Designing a minibinder against a bacterial nitroreductase

Our target is a bacterial oxygen-insensitive NAD(P)H nitroreductase.

Here is its sequence: MKTISEAMNWRYSTKDFDPNKKISTEDFEQLKDILHLQASSINIQPWHYIIADDDAGKARIAKGAIDVFEMNKNKILDCSHVVLFCTRVHADDEYLQTLLEQEDKDGRFQDEDQKQQMHEGRKFFLGLHRFNMLDEAHWMSKQVYLSMGALLLGAAQLGIDAVPMEGLVTEKIDEEFGLCEKGYTTIGAVSLGYRSDEDYNADLPKSRLPQQTIFSKA

And here is the 68-residue starting binder: SPYRAIVDRLSRQIASLRPQIDRVKRRRAAGDEGASAELKALYDEQYRALEAHYDNRQSLLADEWAAR

The predicted pose of the binder on its target:
């Protein structure tokens, strides 16, 4: 397994996957653990993931790789696994109760007062986004992006190539999977697999702003 | 929801760009030297419309779900 620095230097945005190389079941289960155990604000967990590992499933996701985003089509079709990242757009009372009951079952509360305090606190913080900042859906999308970032690092530590893609016509994907009827919408995808010998981006040097430009000491 | 009218307008704009892009692509394939600049301009317009559509559609979906 690569160290963090080794993984970050090794990985790049994969442009061309070898369609004959597949991620092992054992490795992909570890990647799913990253997505499942991800942190989120107030434990809101707004994510939904659709996984495609065969040609039929990838073709369904590739319906979004059209228009100006057509360059993303082959990344979807040729990789081992595509993870479609979806977000809940509204955290209704039923959903909040589901979170609370799961937390109770898992032993998070010593008594009913603690349980009620968590529920009231979560509703208050959600209310700030829903009613004051008017950004509930966008705020939940930010939580899903945390899981996407963690997936890229975890894949790299296992020697798995990955590319995140926001350039998709998300309405087409939402229609294909009936996501809006379930309270979700697509925000992006990650293609996972192994680079082909033809991937020109594998040989390019990384380019980043100098560290003194992006770090400051408090 | 005020977002419905915005999303519908952007959907029509995006749809109208597709045949224009297809025509300019064919002109480029046929060797028309001006087609590449025209195609870039159409893709820039399409990208901006798609970004606006995505952003406003998230707000629309939140409104529609909240109304259930």
């Amino acid at each position: 397994m690569k160290t963090i620095s080794e993984a970050m230097n090794w990985r790049y945005s994969t442009k061309d996957f070898d369609p004959n190389k597949k991620i092992s079941t054992e490795d992909f289960e570890q990647l799913k653990d990253i997505l499942h155990l991800q942190a989120s604000s107030i434990n809101i967990q707004p994510w939904h993931y659709i996984i495609a590992d065969d040609d039929a499933g990838k073709a369904r996701i590739a319906k979004g790789a059209i228009d100006v985003f057509e360059m993303n089509k082959n990344k979807i079709l040729d990789c081992s696994h595509v993870v479609l990242f979806c977000t809940r757009v509204h955290a209704d009372d039923e959903y909040l109760q589901t979170l609370l009951e799961q937390e109770d079952k898992d032993g998070r509360f010593q008594d009913e007062d603690q349980k009620q305090q968590m529920h009231e606190g979560r509703k208050f913080f959600l209310g700030l986004h829903r009613f004051n900042m008017l950004d509930e859906a966008h705020w939940m999308s930010k939580q899903v992006y945390l899981s996407m970032g963690a997936l890229l690092l975890g894949a790299a530590q296992l020697g798995i190539d990955a590319v995140p893609m926001e350039g998709l016509v998300t309405e087409k994907i939402d229609e294909e999977f009936g996501l809006c009827e379930k309270g979700y919408t697509t925000i992006g995808a990650v293609s996972l697999g192994y680079r082909s010998d033809e991937d020109y981006n594998a040989d390019l040097p990384k380019s980043r702003l100098p560290q003194q430009t992006i770090f400051s000491k408090a | 929801s005020p977002y419905r009218a915005i999303v519908d307008r952007l959907s029509r704009q995006i749809a109208s760009l597709r045949p224009q892009i297809d025509r300019v692509k064919r002109r480029r394939a046929a060797g028309d030297e001006g087609a590449s600049a025209e195609l870039k301009a159409l893709y820039d317009e399409q990208y901006r419309a798609l970004e606006a559509h995505y952003d406003n559609r998230q707000s629309l979906l939140a409104d529609e779900w909240a109304a259930r």

Every structure and every change in binding that follows is a computed prediction, not a measurement.

1. We begin with Ala62→Ser, which is predicted to destabilize the complex greatly. Ala62, on the binder's second helix, only grazes the target's Val89, His90 and Ala137. Serine adds just a hydroxyl group, yet this candidate cannot be placed reliably on the target, so we have no contacts to explain the loss. We keep the starting design.

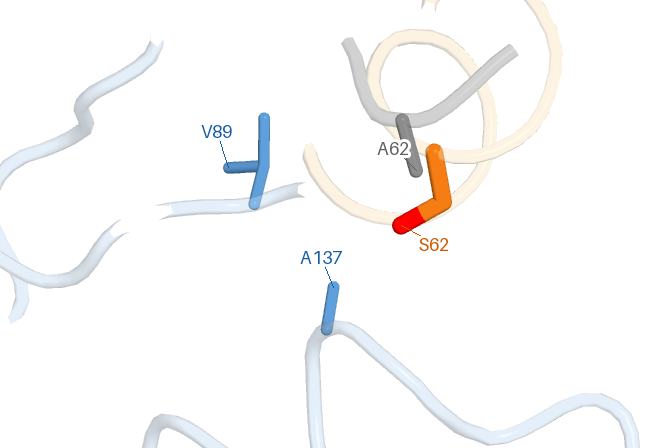
Ala62→Ser is laid onto the earlier design's pose, with the old side chain gray, the new one orange, and target residues Val89 and Ala137 blue. In every panel, a dashed line is a polar contact in that particular model; the text goes by what most predictions agree on, which may be fewer bonds.

2. For Tyr47→Leu + Ala62→Ile, the predicted verdict on binding is much worse. The binder's Tyr47, also on the second helix, rests against the target's Val68 and Phe69. Leucine removes that aromatic ring while isoleucine adds bulk at position 62. No convincing bound arrangement emerges, and we cannot divide the blame. Both mutations are dropped.

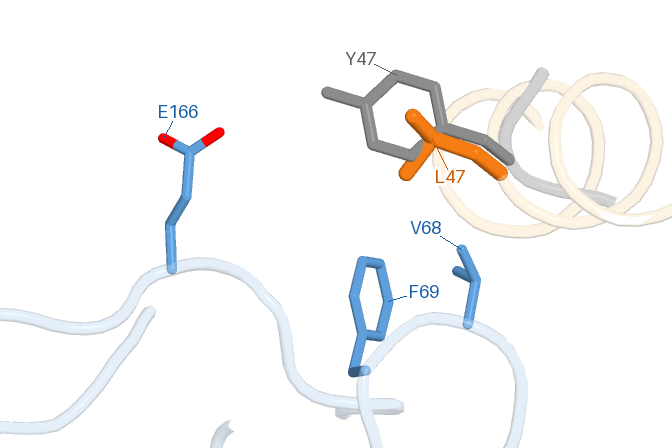
Tyr47→Leu is overlaid on the earlier pose, beside target residues Val68, Phe69 and Glu166.

3. Predicted binding after Glu51→Met + Ala62→Ser is stronger. On the binder's second helix, Glu51 has no lasting partner, whereas Met51 brushes the target's Phe69 and Glu166. The new Ser62 sits against target Val89 and hydrogen-bonds to its backbone. Elsewhere, binder Tyr54 gains a hydrogen bond to the backbone of target Ile187, and binder Lys25 loses its salt bridge to target Glu70. Since the serine alone fares badly, position 51 makes the difference, perhaps by removing a negative charge near the target's Glu166. We carry both mutations forward.

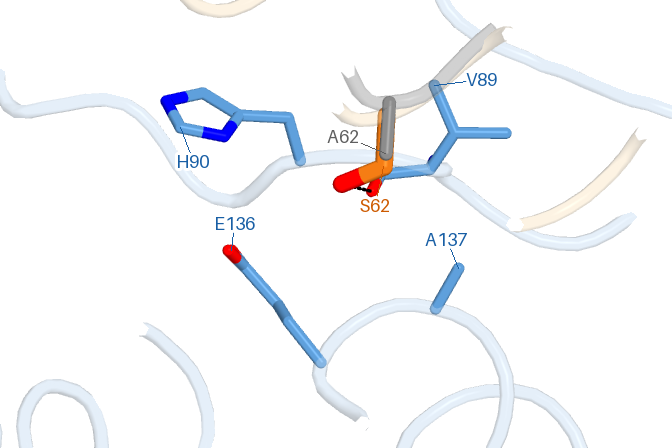
Ala62→Ser is shown with target residues Val89, His90, Glu136 and Ala137.

4. Gln58→Leu is expected to make a tighter binder than the best design so far. Gln58, on the binder's second helix, lies against target His138 and hydrogen-bonds to target Ser141. Leucine gives up that bond but packs against both Ala137 and His138 of the target. Binder Trp65 also settles onto target Val89, while binder Tyr54 loses its recent hydrogen bond. The added packing plausibly outweighs the lost bonds, and we keep Leu58.

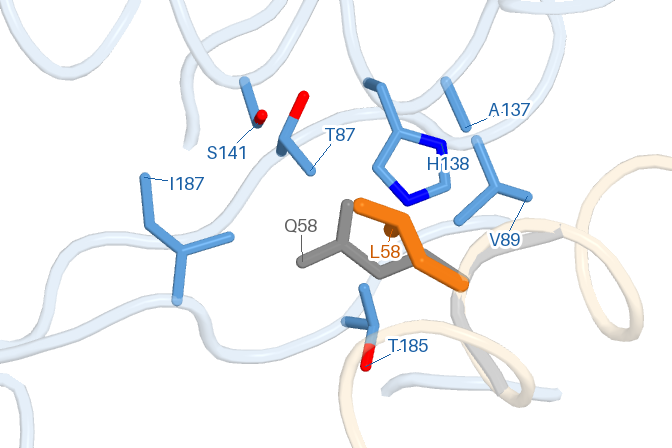
Gln58→Leu appears among target residues including Ala137, His138 and Ser141.

5. For the binder carrying Lys25→Leu, modelled association is strongly disfavored relative to the best design so far. Lys25, on the binder's first helix, now only skims target Glu70, and leucine finds no steady partner. Farther away, binder Asp55 loses a hydrogen bond to target His138, and binder Arg57 loses its salt bridge to target Glu171. The small local change does not explain so large a drop. Lysine stays.

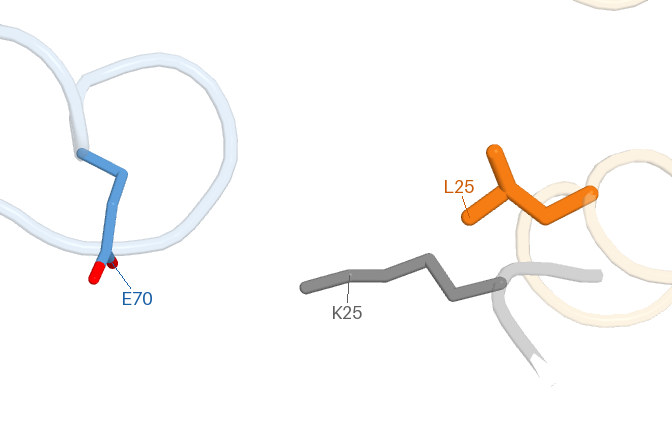
Lys25→Leu is shown with target residue Glu70.

6. Next comes Lys25→Arg + Leu58→Met, and predicted affinity is roughly maintained. Arginine forms a salt bridge with target Glu70. Methionine keeps leucine's contacts with the target's Ala137 and His138 and also reaches its Ser141, but binder Trp65 comes away from target Val89. These changes may cancel, or each may matter little. We adopt neither mutation.

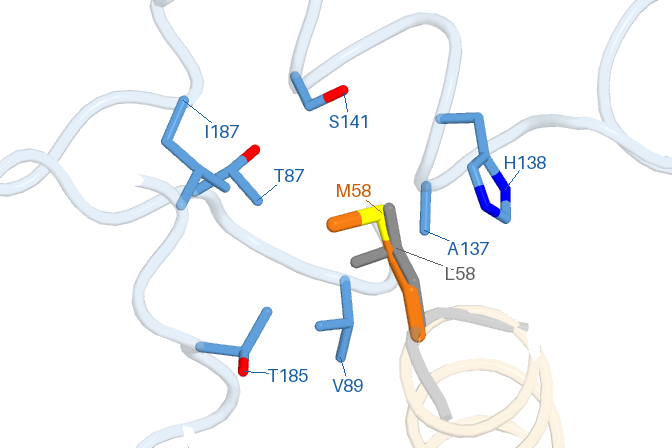
Leu58→Met appears among target residues including Ala137, His138 and Ser141.

7. Met51→His leaves the predicted stability of the complex about unchanged. Methionine's light touch on the target's Phe69 and Glu166 disappears, and histidine makes no persistent contact. That fits the idea that losing glutamate matters more here than gaining methionine. We stay with Met51.

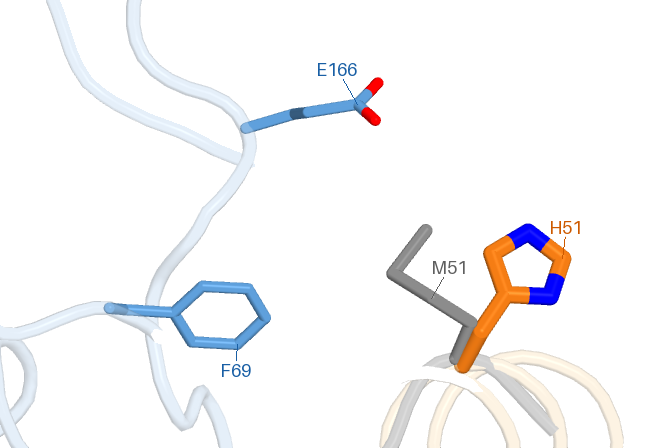
Met51→His is shown beside target residues Phe69 and Glu166.

8. With Asp55→Ala + Leu61→Gly, both on the second helix, the computed verdict is far worse binding. Alanine loses aspartate's hydrogen bonds to target His138. Binder Leu61 nestles among the target's Val89, Cys180 and Thr185, while glycine hardly reaches even the valine. Binder Arg57 also trades its bonds to the target's Glu171 and Thr185 for one to Thr170. Glycine probably leaves a gap and may loosen the helix, but either mutation could contribute. Both are discarded.

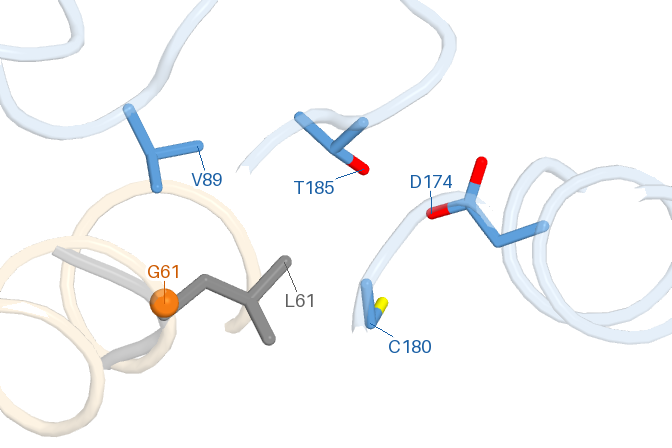
Leu61→Gly is shown with target residues Val89, Asp174, Cys180 and Thr185.

9. Binding after Leu58→Arg + Trp65→Met is predicted to be much weaker. Near the end of the binder's second helix, Trp65 spreads across the target's Val89, His90, Glu181, Lys182 and Gly183 and hydrogen-bonds to its Asp92. Methionine cannot match that broad ring, and arginine brings a charge to where leucine meets the target's Ala137 and His138. With no dependable model of the new complex, we cannot say which matters. Neither is kept.

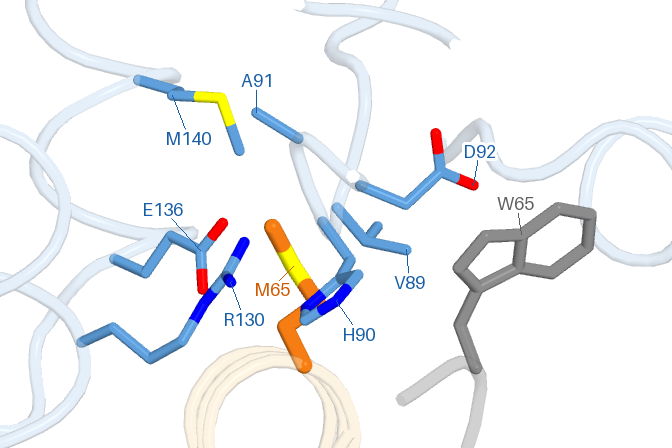
Trp65→Met is laid onto the earlier pose, near target residues including Val89, His90 and Asp92.

10. Asp55→Ser + Ser62→Ile is expected to give a far looser binder. Both of the replaced residues make hydrogen bonds, the aspartate to target His138 and the serine to the backbone of target Val89. How this candidate would sit is uncertain. Both candidates with Ile62 fare badly, which suggests little room for a branched side chain, though each carries another mutation. The best design so far stands.

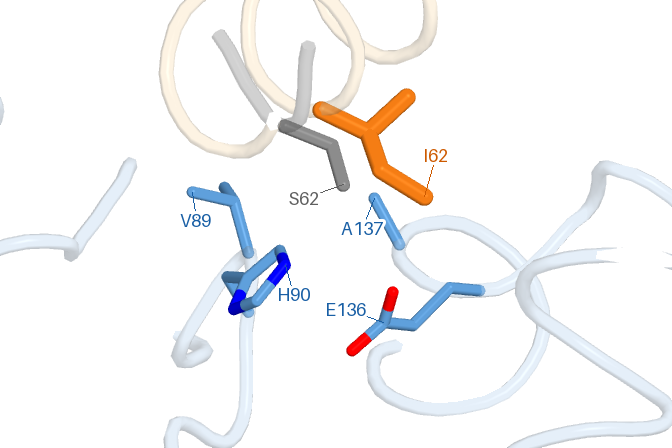
Ser62→Ile is shown with target residues Val89, His90, Glu136 and Ala137.

11. For the binder carrying Tyr43→Gln + Asp55→Tyr, predicted association is favored over the best design so far. At position 43, earlier in the second helix, glutamine leans on target Val68 as tyrosine does. The new Tyr55 retains the backbone hydrogen bond to target His138 and replaces aspartate's other hydrogen bond with packing, while binder Ser59 gains a hydrogen bond to the same histidine. An aromatic ring against histidine is an appealing explanation, but neither mutation is tested alone. Both go forward.

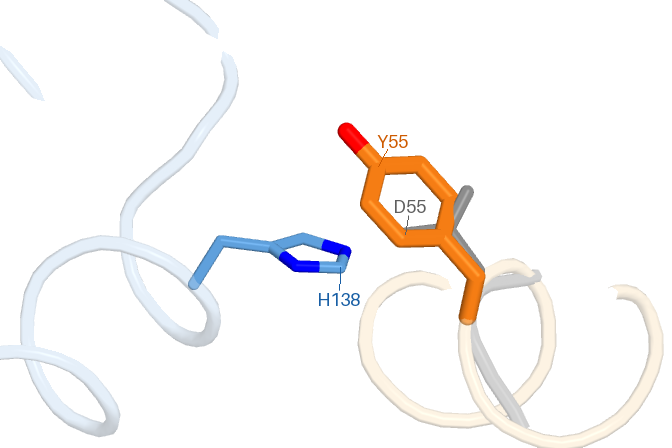
Asp55→Tyr is shown beside target residue His138.

12. Now take Arg57→His + Leu58→Ile, where predicted affinity worsens. Arg57, on the binder's second helix, forms salt bridges with the target's Glu171 and Asp174 and a hydrogen bond with its Thr185. Histidine, shorter and mostly neutral, makes none of these. Isoleucine preserves the packing against the target's Ala137 and His138, so suspicion falls on position 57, although this pair cannot prove it. We keep neither.

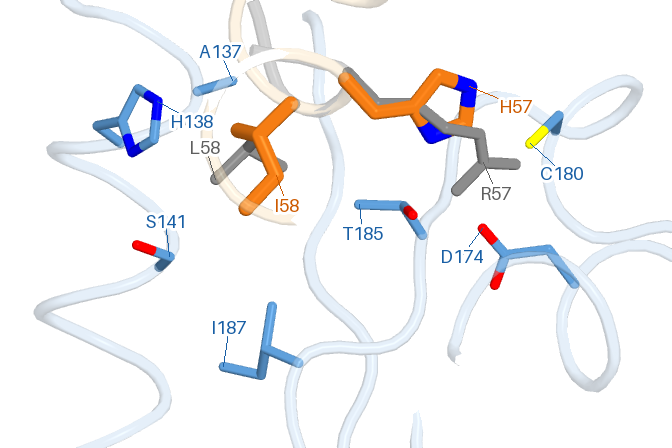
Arg57→His + Leu58→Ile appears with target residues including Ala137, His138, Asp174 and Thr185.

13. Tyr47→Lys leaves the modelled complex about as stable as before. Tyrosine touches the target's Val68 and Phe69, and lysine retains only the valine, presumably through the hydrocarbon part of its side chain. The ring therefore seems dispensable in this design, but with nothing gained, Tyr47 remains.

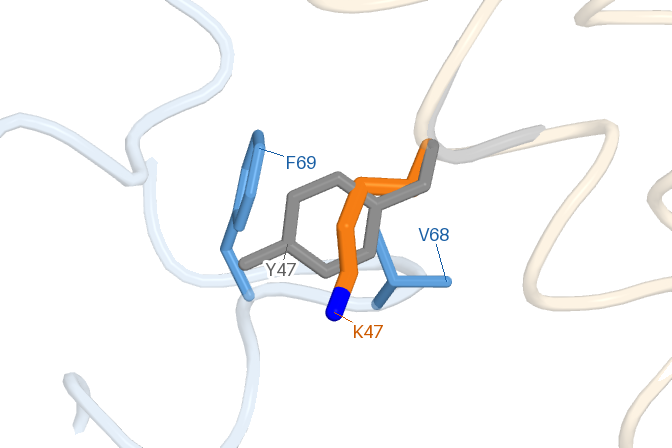
Tyr47→Lys is shown with target residues Val68 and Phe69.

14. The predicted verdict on Arg57→Asn is worse binding. Short, neutral asparagine loses the salt bridges to the target's Glu171 and Asp174 and scarcely reaches its Thr185. Binder Leu58 picks up contact with that threonine, without making up the loss. Here position 57 is isolated, and we can infer that this acidic patch prefers a long, positive side chain. Arginine stays.

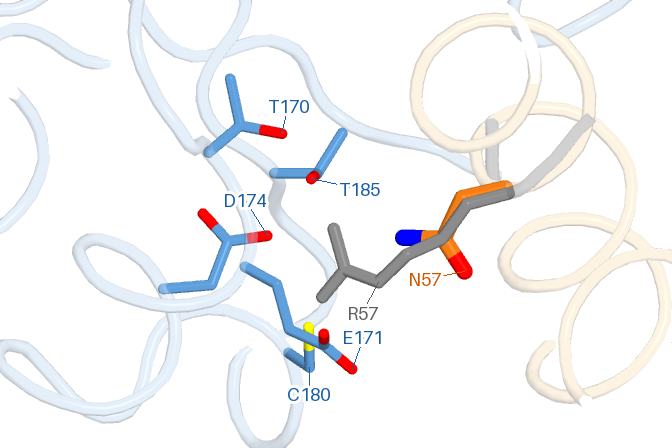
Arg57→Asn appears among target residues including Glu171, Asp174 and Thr185.

15. Computed binding after Leu58→Arg is about the same. Like leucine, arginine lies against the target's Ala137 and His138. It adds packing with target Ser141 and Ile187 and hydrogen bonds to target His138 and Ser141, but the cost of partly burying a charge may offset them. This tolerance points toward Trp65→Met as the trouble in candidate 9, although the surrounding design has since changed. We retain Leu58.

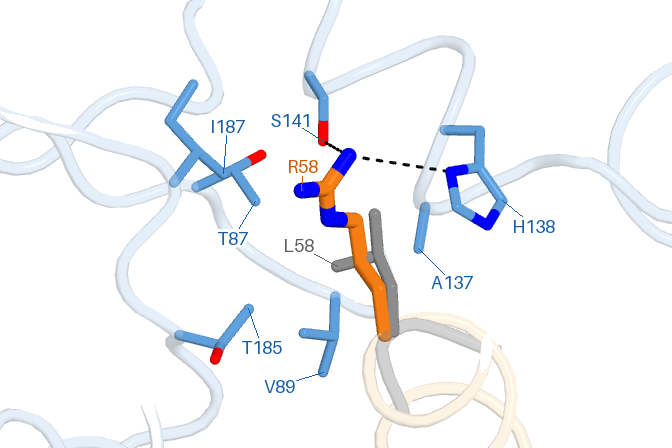
Leu58→Arg appears among target residues including Ala137, His138, Ser141 and Ile187.

16. We turn to Gln43→Glu, and predicted affinity holds roughly steady. Both side chains rest against target Val68. They are nearly the same shape, and the added charge appears to matter little here. Gln43 stays.

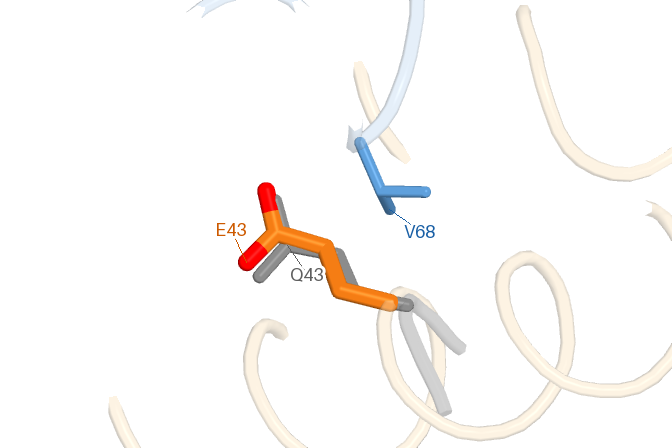
Gln43→Glu is shown beside target residue Val68.

17. Leu50→Phe + Leu61→Gln is predicted to destabilize the complex. Leu50, midway along the binder's second helix, contacts the target's Phe69 and Val169, and phenylalanine extends this to Asp67 and Val68. However, binder Gln46 loses its hydrogen bond to the backbone of target Val68. Meanwhile, the new Gln61 keeps target Val89 but loses target Cys180 and Thr185. Crowding at position 50, poorer nonpolar packing at 61, or both could be responsible. We drop the pair.

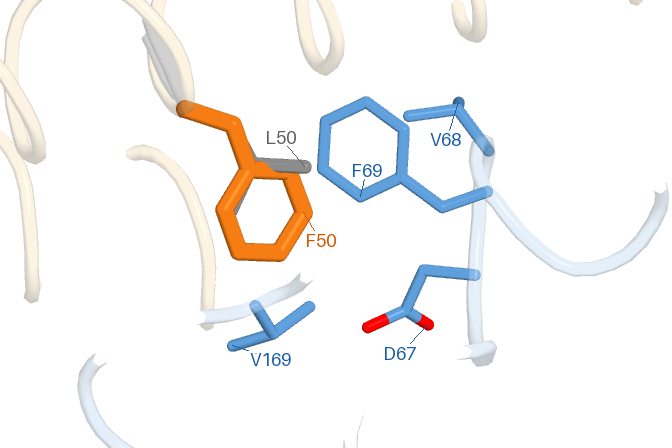
Leu50→Phe is shown with target residues Asp67, Val68, Phe69 and Val169.

18. Gln46→Trp + Tyr55→Gln is expected to make a much looser binder. Gln46, on the binder's second helix, hydrogen-bonds to target Asp67 and to the backbone of target Val68. Tryptophan keeps only packing against the valine. Glutamine at position 55 makes the same kinds of contact with target His138 as tyrosine, so the bonds lost at position 46 are the likelier cause, though that is not isolated. Neither is adopted.

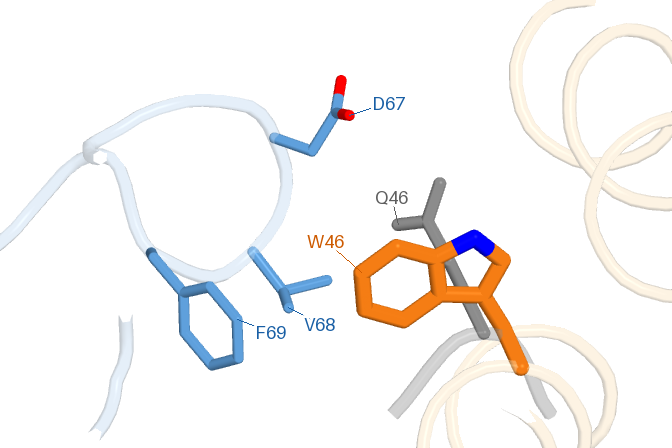
Gln46→Trp is shown with target residues Asp67, Val68 and Phe69.

The best design overall is therefore candidate 11, which carries Tyr43→Gln + Glu51→Met + Asp55→Tyr + Gln58→Leu + Ala62→Ser. It is predicted to bind far better than the start, and its interface is modelled with confidence.

Here is its sequence: SPYRAIVDRLSRQIASLRPQIDRVKRRRAAGDEGASAELKALQDEQYRALMAHYYNRLSLLSDEWAAR

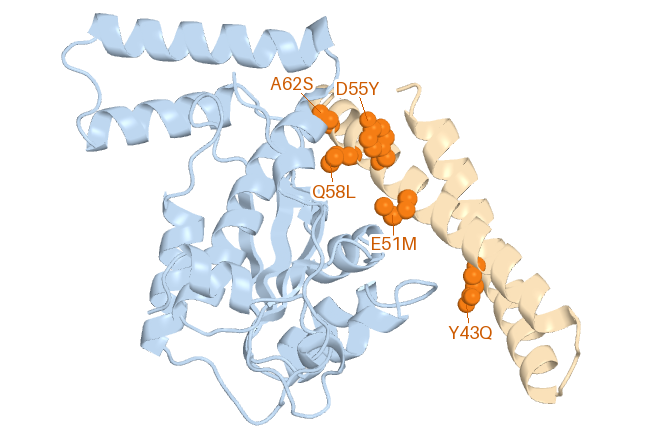
The whole final complex shows the target in pale blue and the binder in pale orange, with side chains that differ from the start as orange spheres.

So what does this target want? The predictions favor a binder whose second helix carries nearly all of the interface. The clearest preference is for a long, positive side chain, Arg57, facing the target's Glu171 and Asp174. Position 58 does well with a side chain that packs against both target Ala137 and His138: leucine beats glutamine, and arginine does about as well as leucine. Position 51 favors methionine or histidine over glutamate, at least alongside binder Ser62.

With less certainty, because the evidence comes from paired mutations, the predictions favor the binder's Gln46 for hydrogen bonds to target Asp67 and Val68, its Tyr55 against target His138, its nonpolar Leu61 among target Val89, Cys180 and Thr185, and its broad Trp65 across target His90 and Glu181 through Gly183. The final model also has binder Leu50 against target Phe69 and Val169, and a salt bridge from binder Arg18, never mutated, to target Asp67. Binder positions 43 and 47 are more forgiving.

The predictions argue against shortening the binder's Arg57, putting leucine at 25, or introducing Ser62 while Glu51 remains. More tentatively, they disfavor tryptophan at 46, glycine or glutamine at 61, isoleucine at 62, and losing the ring at 65.